Student: The target is PTS sugar transporter subunit IIA, from Bacteria.
Target sequence: MNDISELLDKRAIKVRLKSRRKREVIEELVSLLSGMGKVEAPGKVVEELLKREKISSTGIGGGIAIPHVLSDFVRQTTMAFGRSEEGIQFDAMDKQPVYLFFLLLGPKGHQSEHLKLLSKLSRLLKHEQFVKALLKAETTDEVLSIIKEQE
Starting binder sequence: EEEIESEELEEEEKEIEEILVDFLDKNIDKIKEFFKKFAKKGGKSGGGAFDEDDIDFLLLDFMFKILIKFIRFFRKLRSFLEKKKQ

Backbone model:
């Protein structure tokens, strides 16, 4: 099982998302991974993520969402992080805006790896000081350092 | 001393979460087949119909919901146990 910090490349960290709406943030995060060659058909992956969100939101409360899918257009498990300064209406479980996004993509058939990473993310994100540190981070290096120290 | 006990509770919580994840992992294929059976039964009859392409989304949703509910349960239990020490 890969550590979150090993899976999360600097190029897939956006400390200040430009998006203000649900579809836009998913597109922005997928574009980071597509620009690294990790996503073969970004438009289709965006639609898969939106379809997954319609079943039930991955906005878990406390300003956090973990959008995720298994896709034929992804060859290796890959992750992106983004922070919204203003907050995005993401239909979160607590009905509050979401500020921190962890996008997790994996190949179909890799459910085991996907489940383990979702569990690890969820466990990290229950710690208030970890979340507060991510909200205050100013650079991609700070985000990675915060994750490495917590995990 | 409170910090030490909190760390022990967190470690126990982590161990139980890992057991849950291992259980879901070992049974992923059975859970997927279960959803396939309901997709066939519901797909012809009406609302809430499942396309076979939707099975992966339903599987992920099921596992994610279980993980989140489990984590929330343990936060409540931990809070309760810390209050009982008072």
């Amino acid at each position: 099982m890969n550590d979150i910090s090993e899976l999360l490349d600097k190029r897939a960290i956006k400390v200040r998302l430009k998006s203000r709406r649900k579809r836009e943030v998913i597109e922005e995060l997928v574009s980071l991974l597509s620009g690294m060659g990790k996503v073969e058909a970004p438009g289709k992956v965006v639609e898969e993520l939106l379809k997954r969100e319609k079943i039930s939101s991955t906005g878990i409360g406390g300003g956090i969402a973990i959008p995720h899918v298994l896709s034929d257009f992804v060859r290796q498990t890959t992750m992106a992080f983004g922070r919204s300064e203003e907050g995005i209406q993401f239909d979160a479980m607590d009905k509050q805006p979401v500020y921190l996004f962890f996008l997790l993509l994996g190949p179909k058939g890799h459910q085991s790896e996907h489940l383990k990473l979702l569990s690890k993310l969820s466990r990290l994100l229950k710690h208030e000081q970890f979340v507060k540190a991510l909200l205050k981070a100013e650079t991609t290096d700070e985000v990675l350092s915060i994750i490495k120290e917590q995990e | 001393e409170e910090e030490i006990e909190s760390e022990e509770l967190e470690e126990e919580e982590k161990e139980i979460e890992e057991i849950l994840v291992d259980f879901l992992d070992k049974n992923i294929d059975k859970i997927k087949e279960f959803f396939k059976k309901f997709a066939k039964k519901g797909g012809k009859s009406g609302g809430g119909a499942f396309d076979e392409d939707d099975i992966d989304f339903l599987l992920l949703d099921f596992m994610f919901k279980i993980l989140i509910k489990f984590i929330r349960f343990f936060r409540k239990l931990r809070s309760f146990l810390e209050k009982k020490k008072q």
Structures and binding effects alike are computed here, not measured. The first variant puts glutamine in place of Glu10, near the start of the binder's helix 1, and lysine in place of Asp56, early in helix 2. What do the old residues do?

Tutor: Glu10 hydrogen-bonds to the target's His127 and lies against it, while Asp56 forms a salt bridge with the target's Lys108. With both substitutions, the binder is predicted to bind much more weakly, so the starting design remains the working design. The model no longer places either new residue reliably. A likely factor is charge, since Lys56 would bring a positive group towards the positive Lys108, but the two changes aren't separated.

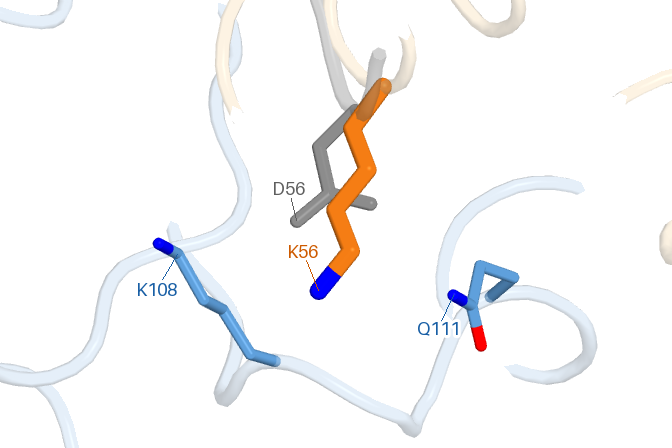
Lysine in place of Asp56 (old side chain gray, new one orange), with the target's Lys108 and Gln111 in blue. These views use one predicted model apiece and draw its polar contacts as dashes; the text follows the consensus of the predictions, so the two can differ.

Student: Next come three substitutions: isoleucine in place of Leu20, asparagine in place of Val21 and phenylalanine in place of Ile71. The first two are in helix 1, the third well along helix 2.

Tutor: Leu20 has no lasting contact with the target. Val21 sits against the target's Leu115 and Lys116, and Ile71 against its Ser122. This variant is predicted to bind more tightly and becomes the working design. Phe71 now reaches Arg123 as well as Ser122, perhaps because its ring is larger. Asn21 keeps Lys116 but gives up Leu115, and Ile20 only grazes Ser119. Nearby, the binder's Glu17 trades a salt bridge with Lys126 for one with Lys120. The gain belongs to the trio, not to any one member.

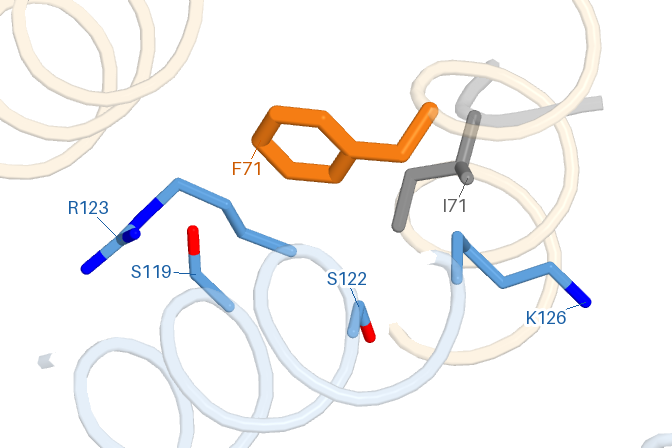
Phenylalanine in place of Ile71, with the target's Ser119, Ser122, Arg123 and Lys126.

Student: Starting from that design, isoleucine goes in place of Leu67 and serine in place of Arg72, both in helix 2. What is there to lose?

Tutor: Leu67 touches the target's Leu118 and Ser119. Arg72 hydrogen-bonds to the backbone of Ile60, but also sits close to Lys126, another positive charge. The pair is predicted to strengthen binding, and both substitutions are carried forward. Ser72 hydrogen-bonds to Lys126, while Ile67 keeps only Ser119. Removing a like-charge clash at position 72 is a plausible reason, though Ile67 may contribute too.

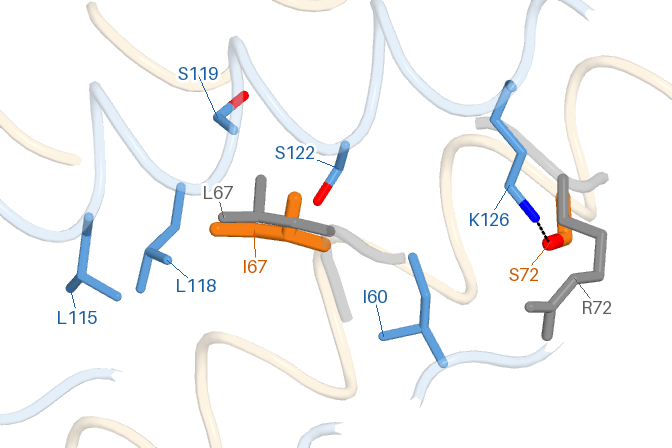
Isoleucine in place of Leu67 and serine in place of Arg72, with the target's Ile60, Leu115, Leu118, Ser119, Ser122 and Lys126.

Student: Now the middle of helix 2: isoleucine in place of Asp61 and proline in place of Phe64.

Tutor: Asp61 has a salt bridge with the target's Arg52 and a hydrogen bond to its Ser56, and also rests on Ile55. Phe64 fills a largely greasy patch made by Thr58, Ile60, Ile66, His68 and Leu118. The double substitution is predicted to weaken binding severely, and the working design stands. Neither new side chain gets a dependable position. Proline tends to break helices, which could disturb the whole segment, but the loss of Asp61's charge may matter as well.

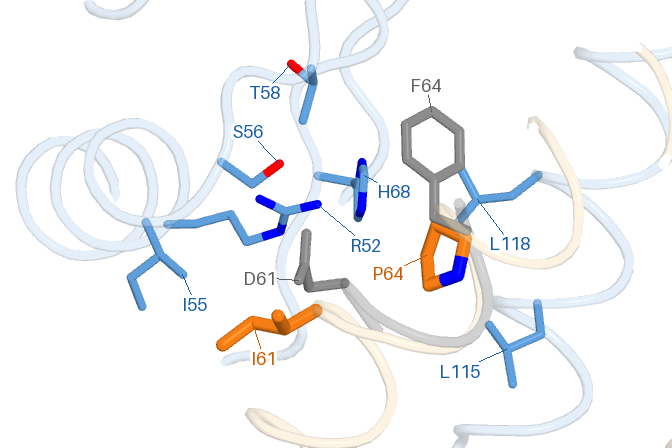
Proline in place of Phe64 and isoleucine in place of Asp61, with the target's Arg52, Ile55, Ser56, Thr58, His68, Leu115 and Leu118.

Student: What about aspartate in place of Glu13, in helix 1, with alanine in place of Leu59, in helix 2? Glu13 lies against the target's Arg123, and Leu59 touches Gln111.

Tutor: Predicted binding is essentially unchanged, so neither is adopted. Asp13 still meets Arg123, and its negative charge is retained. Ala59 loses Gln111. Around them, small contacts shift both ways: the binder's Asn21 gains a hydrogen bond to Ser119, while Glu10 loses one to Gln150. Such exchanges may roughly cancel.

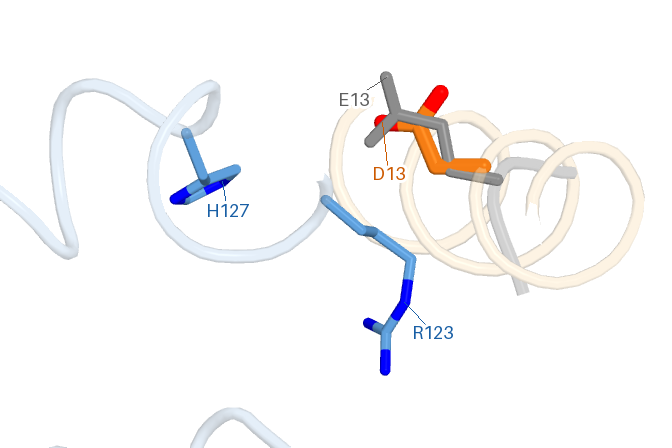
Aspartate in place of Glu13, with the target's Arg123 and His127.

Student: The next variant has leucine in place of Ile28, late in helix 1, and two tyrosines in helix 2, in place of Leu60 and Lys65.

Tutor: Ile28 touches the target's Gln111 and Ser112. Leu60 nestles among His68, Leu70, His114 and Leu115, and Lys65 hydrogen-bonds to Ser56. Together, the three are predicted to bind much more weakly, and are dropped. Yet Tyr60 keeps its neighbours and adds Leu118 plus a hydrogen bond to His114, and Leu28 adds Leu115. Tyr65 swaps Ser56 for Met93. These contacts don't explain so large a loss; crowding by the bulkier Tyr60 is one possibility.

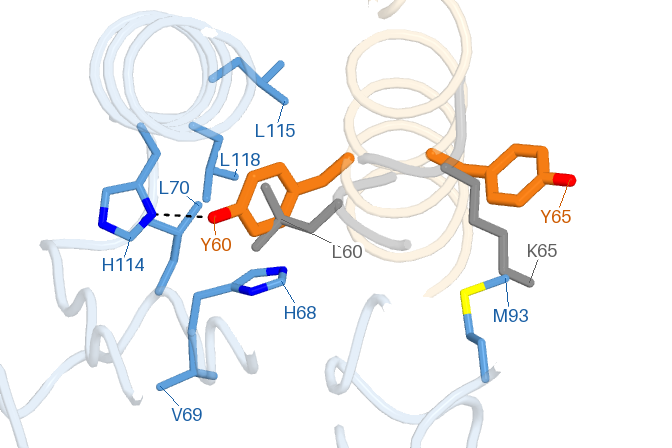
Tyrosine in place of Leu60 and of Lys65, with the target's His68, Val69, Leu70, Met93, His114, Leu115 and Leu118.

Student: Leucine in place of Ile28 returns, now with asparagine in place of Asp61 and serine in place of Phe64. The old contacts are those you described: Gln111 and Ser112 for Ile28, Arg52, Ile55 and Ser56 for Asp61, and the greasy patch for Phe64. Does the result differ?

Tutor: It is predicted to bind more weakly than the working design, which therefore stays. Asn61 still hydrogen-bonds to Arg52 but has no salt bridge and no longer reaches Ser56. Ser64 finds hydrogen bonds to Arg52 and His68, yet it is too small and polar to replace the ring's nonpolar contacts, a likely part of the loss. Leu28 again adds Leu115, without rescuing the variant.

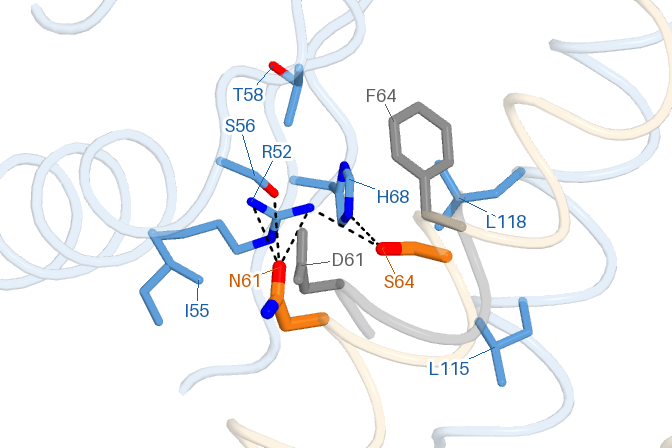
Serine in place of Phe64 and asparagine in place of Asp61, with the target's Arg52, Ile55, Ser56, Thr58, His68, Leu115 and Leu118.

Student: Then a subtler pair in helix 2: isoleucine in place of Leu60 and leucine in place of Ile68. Leu60 has the four neighbours you listed, and Ile68 rests on the target's Ile60.

Tutor: This one is predicted to bind more tightly, and both substitutions enter the working design. The binder's Ile60 keeps Leu70, His114 and Leu115, exchanging His68 for Gln111. Leu68 still rests on the target's Ile60. With contacts so similar, the list barely accounts for the gain; a better fit of the branched shapes is only a guess.

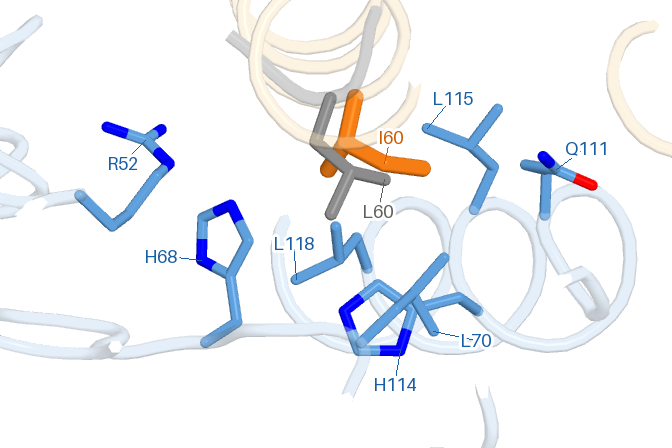
Isoleucine in place of Leu60, with the target's Arg52, His68, Leu70, Gln111, His114, Leu115 and Leu118.

Student: From there, three residues on helix 2 change: valine in place of Leu68, leucine in place of Phe71 and histidine in place of Arg75.

Tutor: Leu68 covers the target's Ile60. Phe71 spans Ser122, Arg123 and Lys126, and Arg75 lies along Lys126 while hydrogen-bonding to its backbone. The trio is predicted to weaken binding and isn't kept. Val68 loses Ile60, Leu71 loses Lys126 though it picks up Ser119, and His75 has only a faint touch on Lys126. Shorter side chains probably reach less of the target here, but the loss can't be assigned to one position.

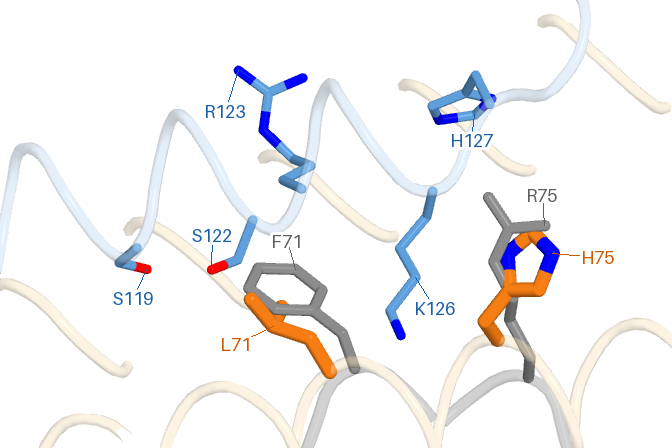
Leucine in place of Phe71 and histidine in place of Arg75, with the target's Ser119, Ser122, Arg123, Lys126 and His127.

Student: Helix 1 next, with isoleucine in place of Glu10 and tryptophan in place of Glu17, plus glutamate in place of Asp61 in helix 2. Glu10 now only leans on His127, I gather.

Tutor: Yes, and Glu17 holds salt bridges to the target's Lys120 and Arg123, while Asp61 pairs with Arg52 and Ser56. The combination is predicted to bind much more weakly, leaving the working design as it was. Ile10 still meets His127. Trp17 covers Asn2, Ser119 and Lys120 and hydrogen-bonds to the backbone of Lys116, but it cannot supply the negative charge that Glu17 offered two basic residues. That is a likely cause. Glu61 keeps the Arg52 salt bridge and gains His68, but loses Ser56.

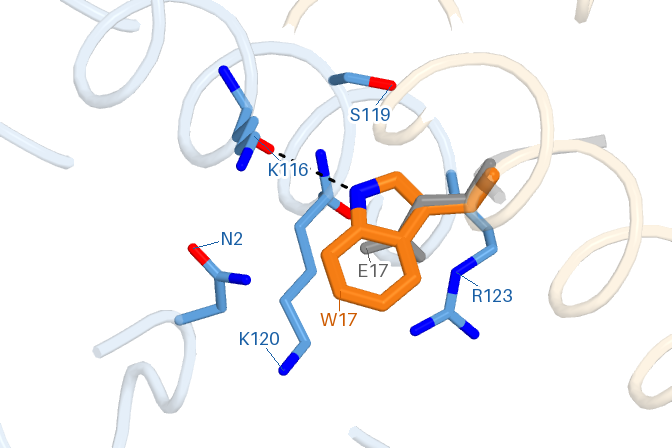
Tryptophan in place of Glu17, with the target's Asn2, Lys116, Ser119, Lys120 and Arg123.

Student: How does arginine fare in place of two lysines, Lys14 in helix 1 and Lys65 in helix 2? Lys14 lies along the target's Arg123, and Lys65 hydrogen-bonds to Ser56.

Tutor: Predicted binding hardly moves, so the lysines stay. Arg14 adds a hydrogen bond to the backbone of Gln150. Arg65 keeps Ser56, adds hydrogen bonds to the backbone of Ser56 and Ser57, and touches Met93. Each arginine also sits near a target arginine, Arg123 or Arg52, so repulsion may offset the new bonds.

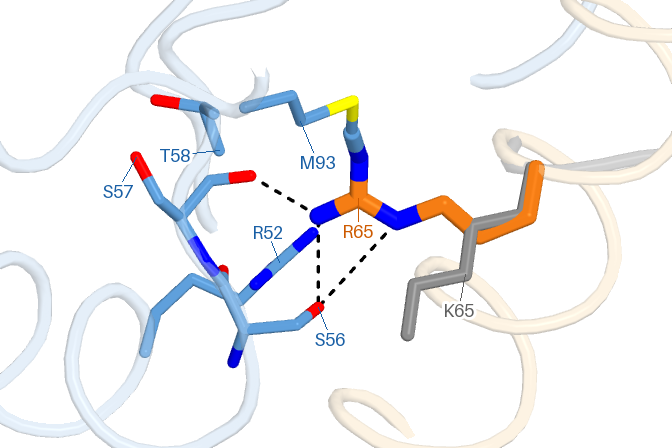
Arginine in place of Lys65, with the target's Arg52, Ser56, Ser57, Thr58 and Met93.

Student: Helix 2 again: glutamate in place of Asp56 and threonine in place of Asp61. By now Asp56 touches Leu70 and hydrogen-bonds to Gln111, while Asp61 still has Arg52 and Ser56.

Tutor: There is no real change in predicted binding, and neither is taken up. The longer Glu56 keeps both partners and adds Lys108 and a hydrogen bond to the backbone of Gly109. Thr61 retains a hydrogen bond to Arg52 but loses the salt bridge and Ser56. Gains at one position may balance losses at the other.

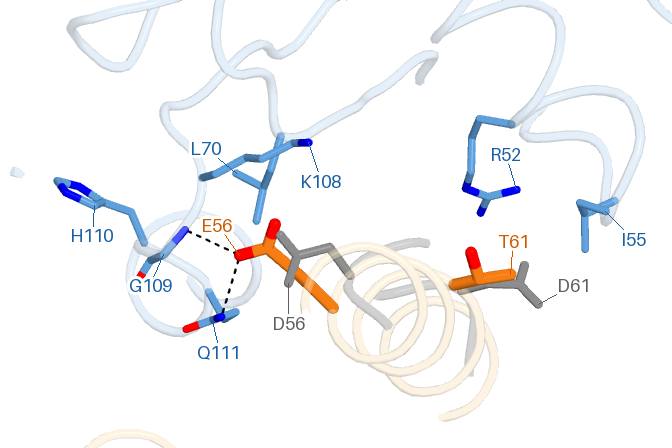
Glutamate in place of Asp56 and threonine in place of Asp61, with the target's Arg52, Ile55, Leu70, Lys108, Gly109, His110 and Gln111.

Student: Arginine in place of Lys14 comes back, this time beside lysine in place of Asp22, also in helix 1. Does Asp22 touch anything?

Tutor: Nothing steady on the target; Lys14 still lies along Arg123. The variant is predicted to bind about as well as the working design, which is retained. Arg14 again gains the backbone of Gln150 near its like-charged neighbour, Arg123. Lys22 has no steady contact either, which plausibly explains why reversing its charge matters so little.

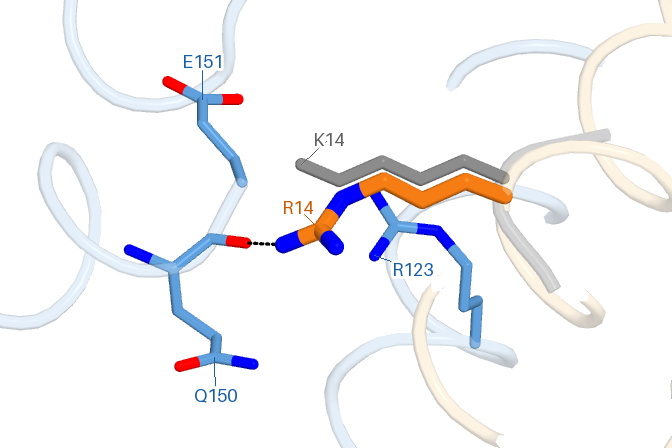
Arginine in place of Lys14, with the target's Arg123, Gln150 and Glu151.

Student: And arginine in place of Lys65 with arginine in place of Phe74, further along helix 2? Lys65 has its Ser56 hydrogen bond.

Tutor: Phe74 has no steady target contact. The pair is predicted to bind more weakly and is set aside. Arg65 keeps Ser56 and adds the backbone of Ser57, while Arg74 touches nothing on the target, so the interface doesn't explain the loss. Because Arg65 appeared in an earlier variant without harm, suspicion falls on position 74, where a charge may disturb packing inside the binder. That remains an inference.

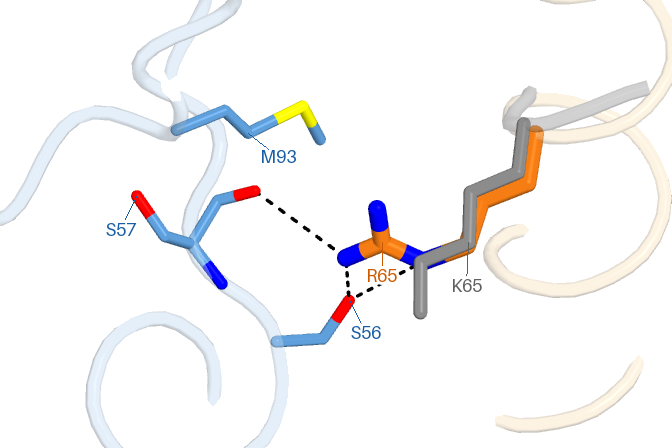
Arginine in place of Lys65, with the target's Ser56, Ser57 and Met93.

Student: Next, phenylalanine in place of Ile28 and glutamate in place of Leu68. Ile28 has Gln111 and Ser112; Leu68 has the target's Ile60.

Tutor: Binding is predicted to weaken, so both are rejected. Phe28 keeps its partners and adds Leu115. Glu68 even gains a salt bridge with Lys126 and a hydrogen bond to Ser122, but it also places a charge against the nonpolar Ile60, which may cost more than those bonds return. The binder's Lys32 also loses Gln111.

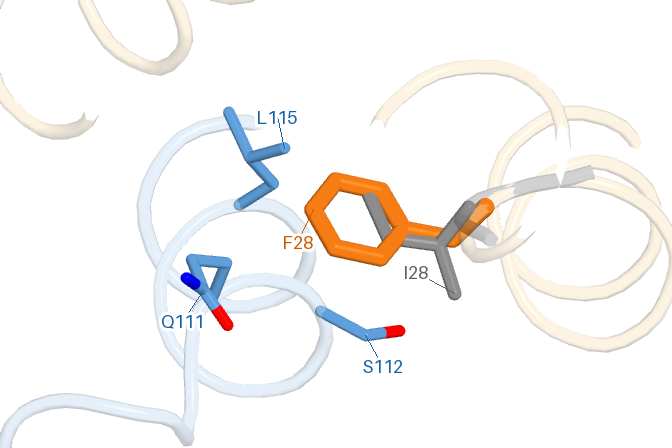
Phenylalanine in place of Ile28, with the target's Gln111, Ser112 and Leu115.

Student: One more: glutamine in place of Lys14, histidine in place of Ile28 and aspartate in place of Phe71. The old partners are Arg123 for Lys14, Gln111 and Ser112 for Ile28, and Ser122, Arg123 and Lys126 for Phe71.

Tutor: This variant is predicted to bind much more weakly. Gln14 still meets Arg123, but His28 keeps only Gln111, and Asp71 only a hydrogen bond to Ser122. The small, polar Asp71 probably cannot replace the broad contact of the ring, despite the basic residues nearby. Glu17 also loses Lys120, so the damage is spread out.

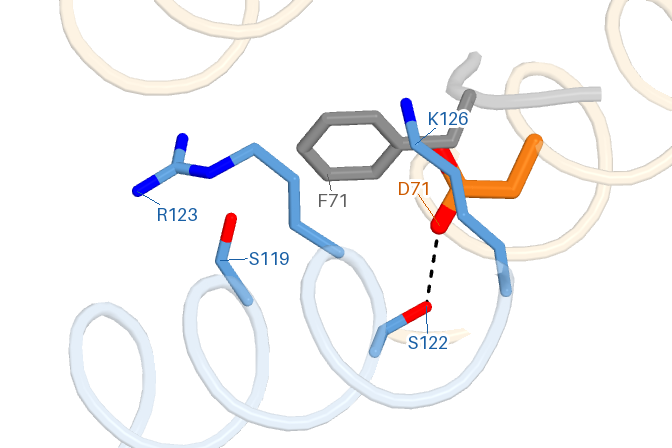
Aspartate in place of Phe71, with the target's Ser119, Ser122, Arg123 and Lys126.

Student: So which design is best overall?

Tutor: The one formed when isoleucine replaced Leu60 and leucine replaced Ile68. It also carries Ile20, Asn21, Ile67, Phe71 and Ser72, and is predicted to bind far more tightly than the starting design.
Final binder sequence: EEEIESEELEEEEKEIEEIINDFLDKNIDKIKEFFKKFAKKGGKSGGGAFDEDDIDFLLIDFMFKIILKFFSFFRKLRSFLEKKKQ

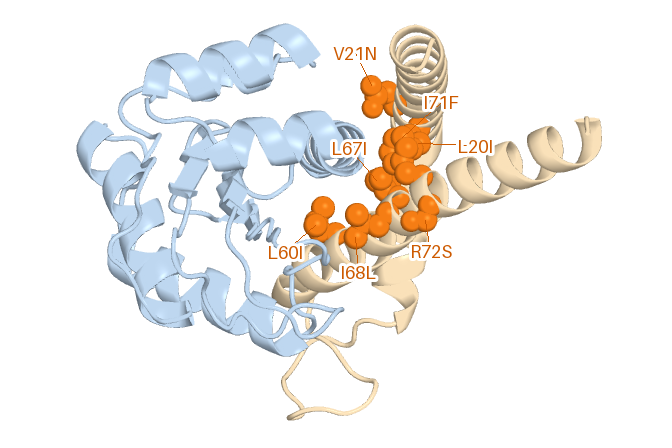
The whole final complex, target in pale blue and binder in pale orange, with the side chains that differ from the start as orange spheres.

Student: What, then, does this target want from a binder?

Tutor: The predictions favor a nonpolar stripe along helix 2. Ile60 sits by Leu70, His114 and Leu115, Phe64 fills the patch around Ile66, His68 and Leu118, and Leu68 covers the target's Ile60. Phe71 extends the stripe over Ser122, Arg123 and Lys126. Polar or shorter replacements at 64, 68 and 71 appear only in weaker variants, always alongside other changes. Tyrosine at 60 is also best avoided, with the same doubt.

Around that stripe, charge should complement the target's many basic residues. Glu17 suits Lys120 and Arg123, and an acid at 56 looks safer than lysine. Asp61 pairs well with Arg52, yet threonine is tolerated there in one combination, so the salt bridge isn't clearly essential. Small, neutral Ser72 seems to suit Lys126 better than arginine does. At 14 and 65, lysine and arginine look interchangeable, and Ile28 has no replacement that comes with a gain.

Finally, avoid proline within helix 2, and don't judge a substitution by its contacts alone: several weaker variants gain hydrogen bonds, and Phe74 may matter without touching the target at all.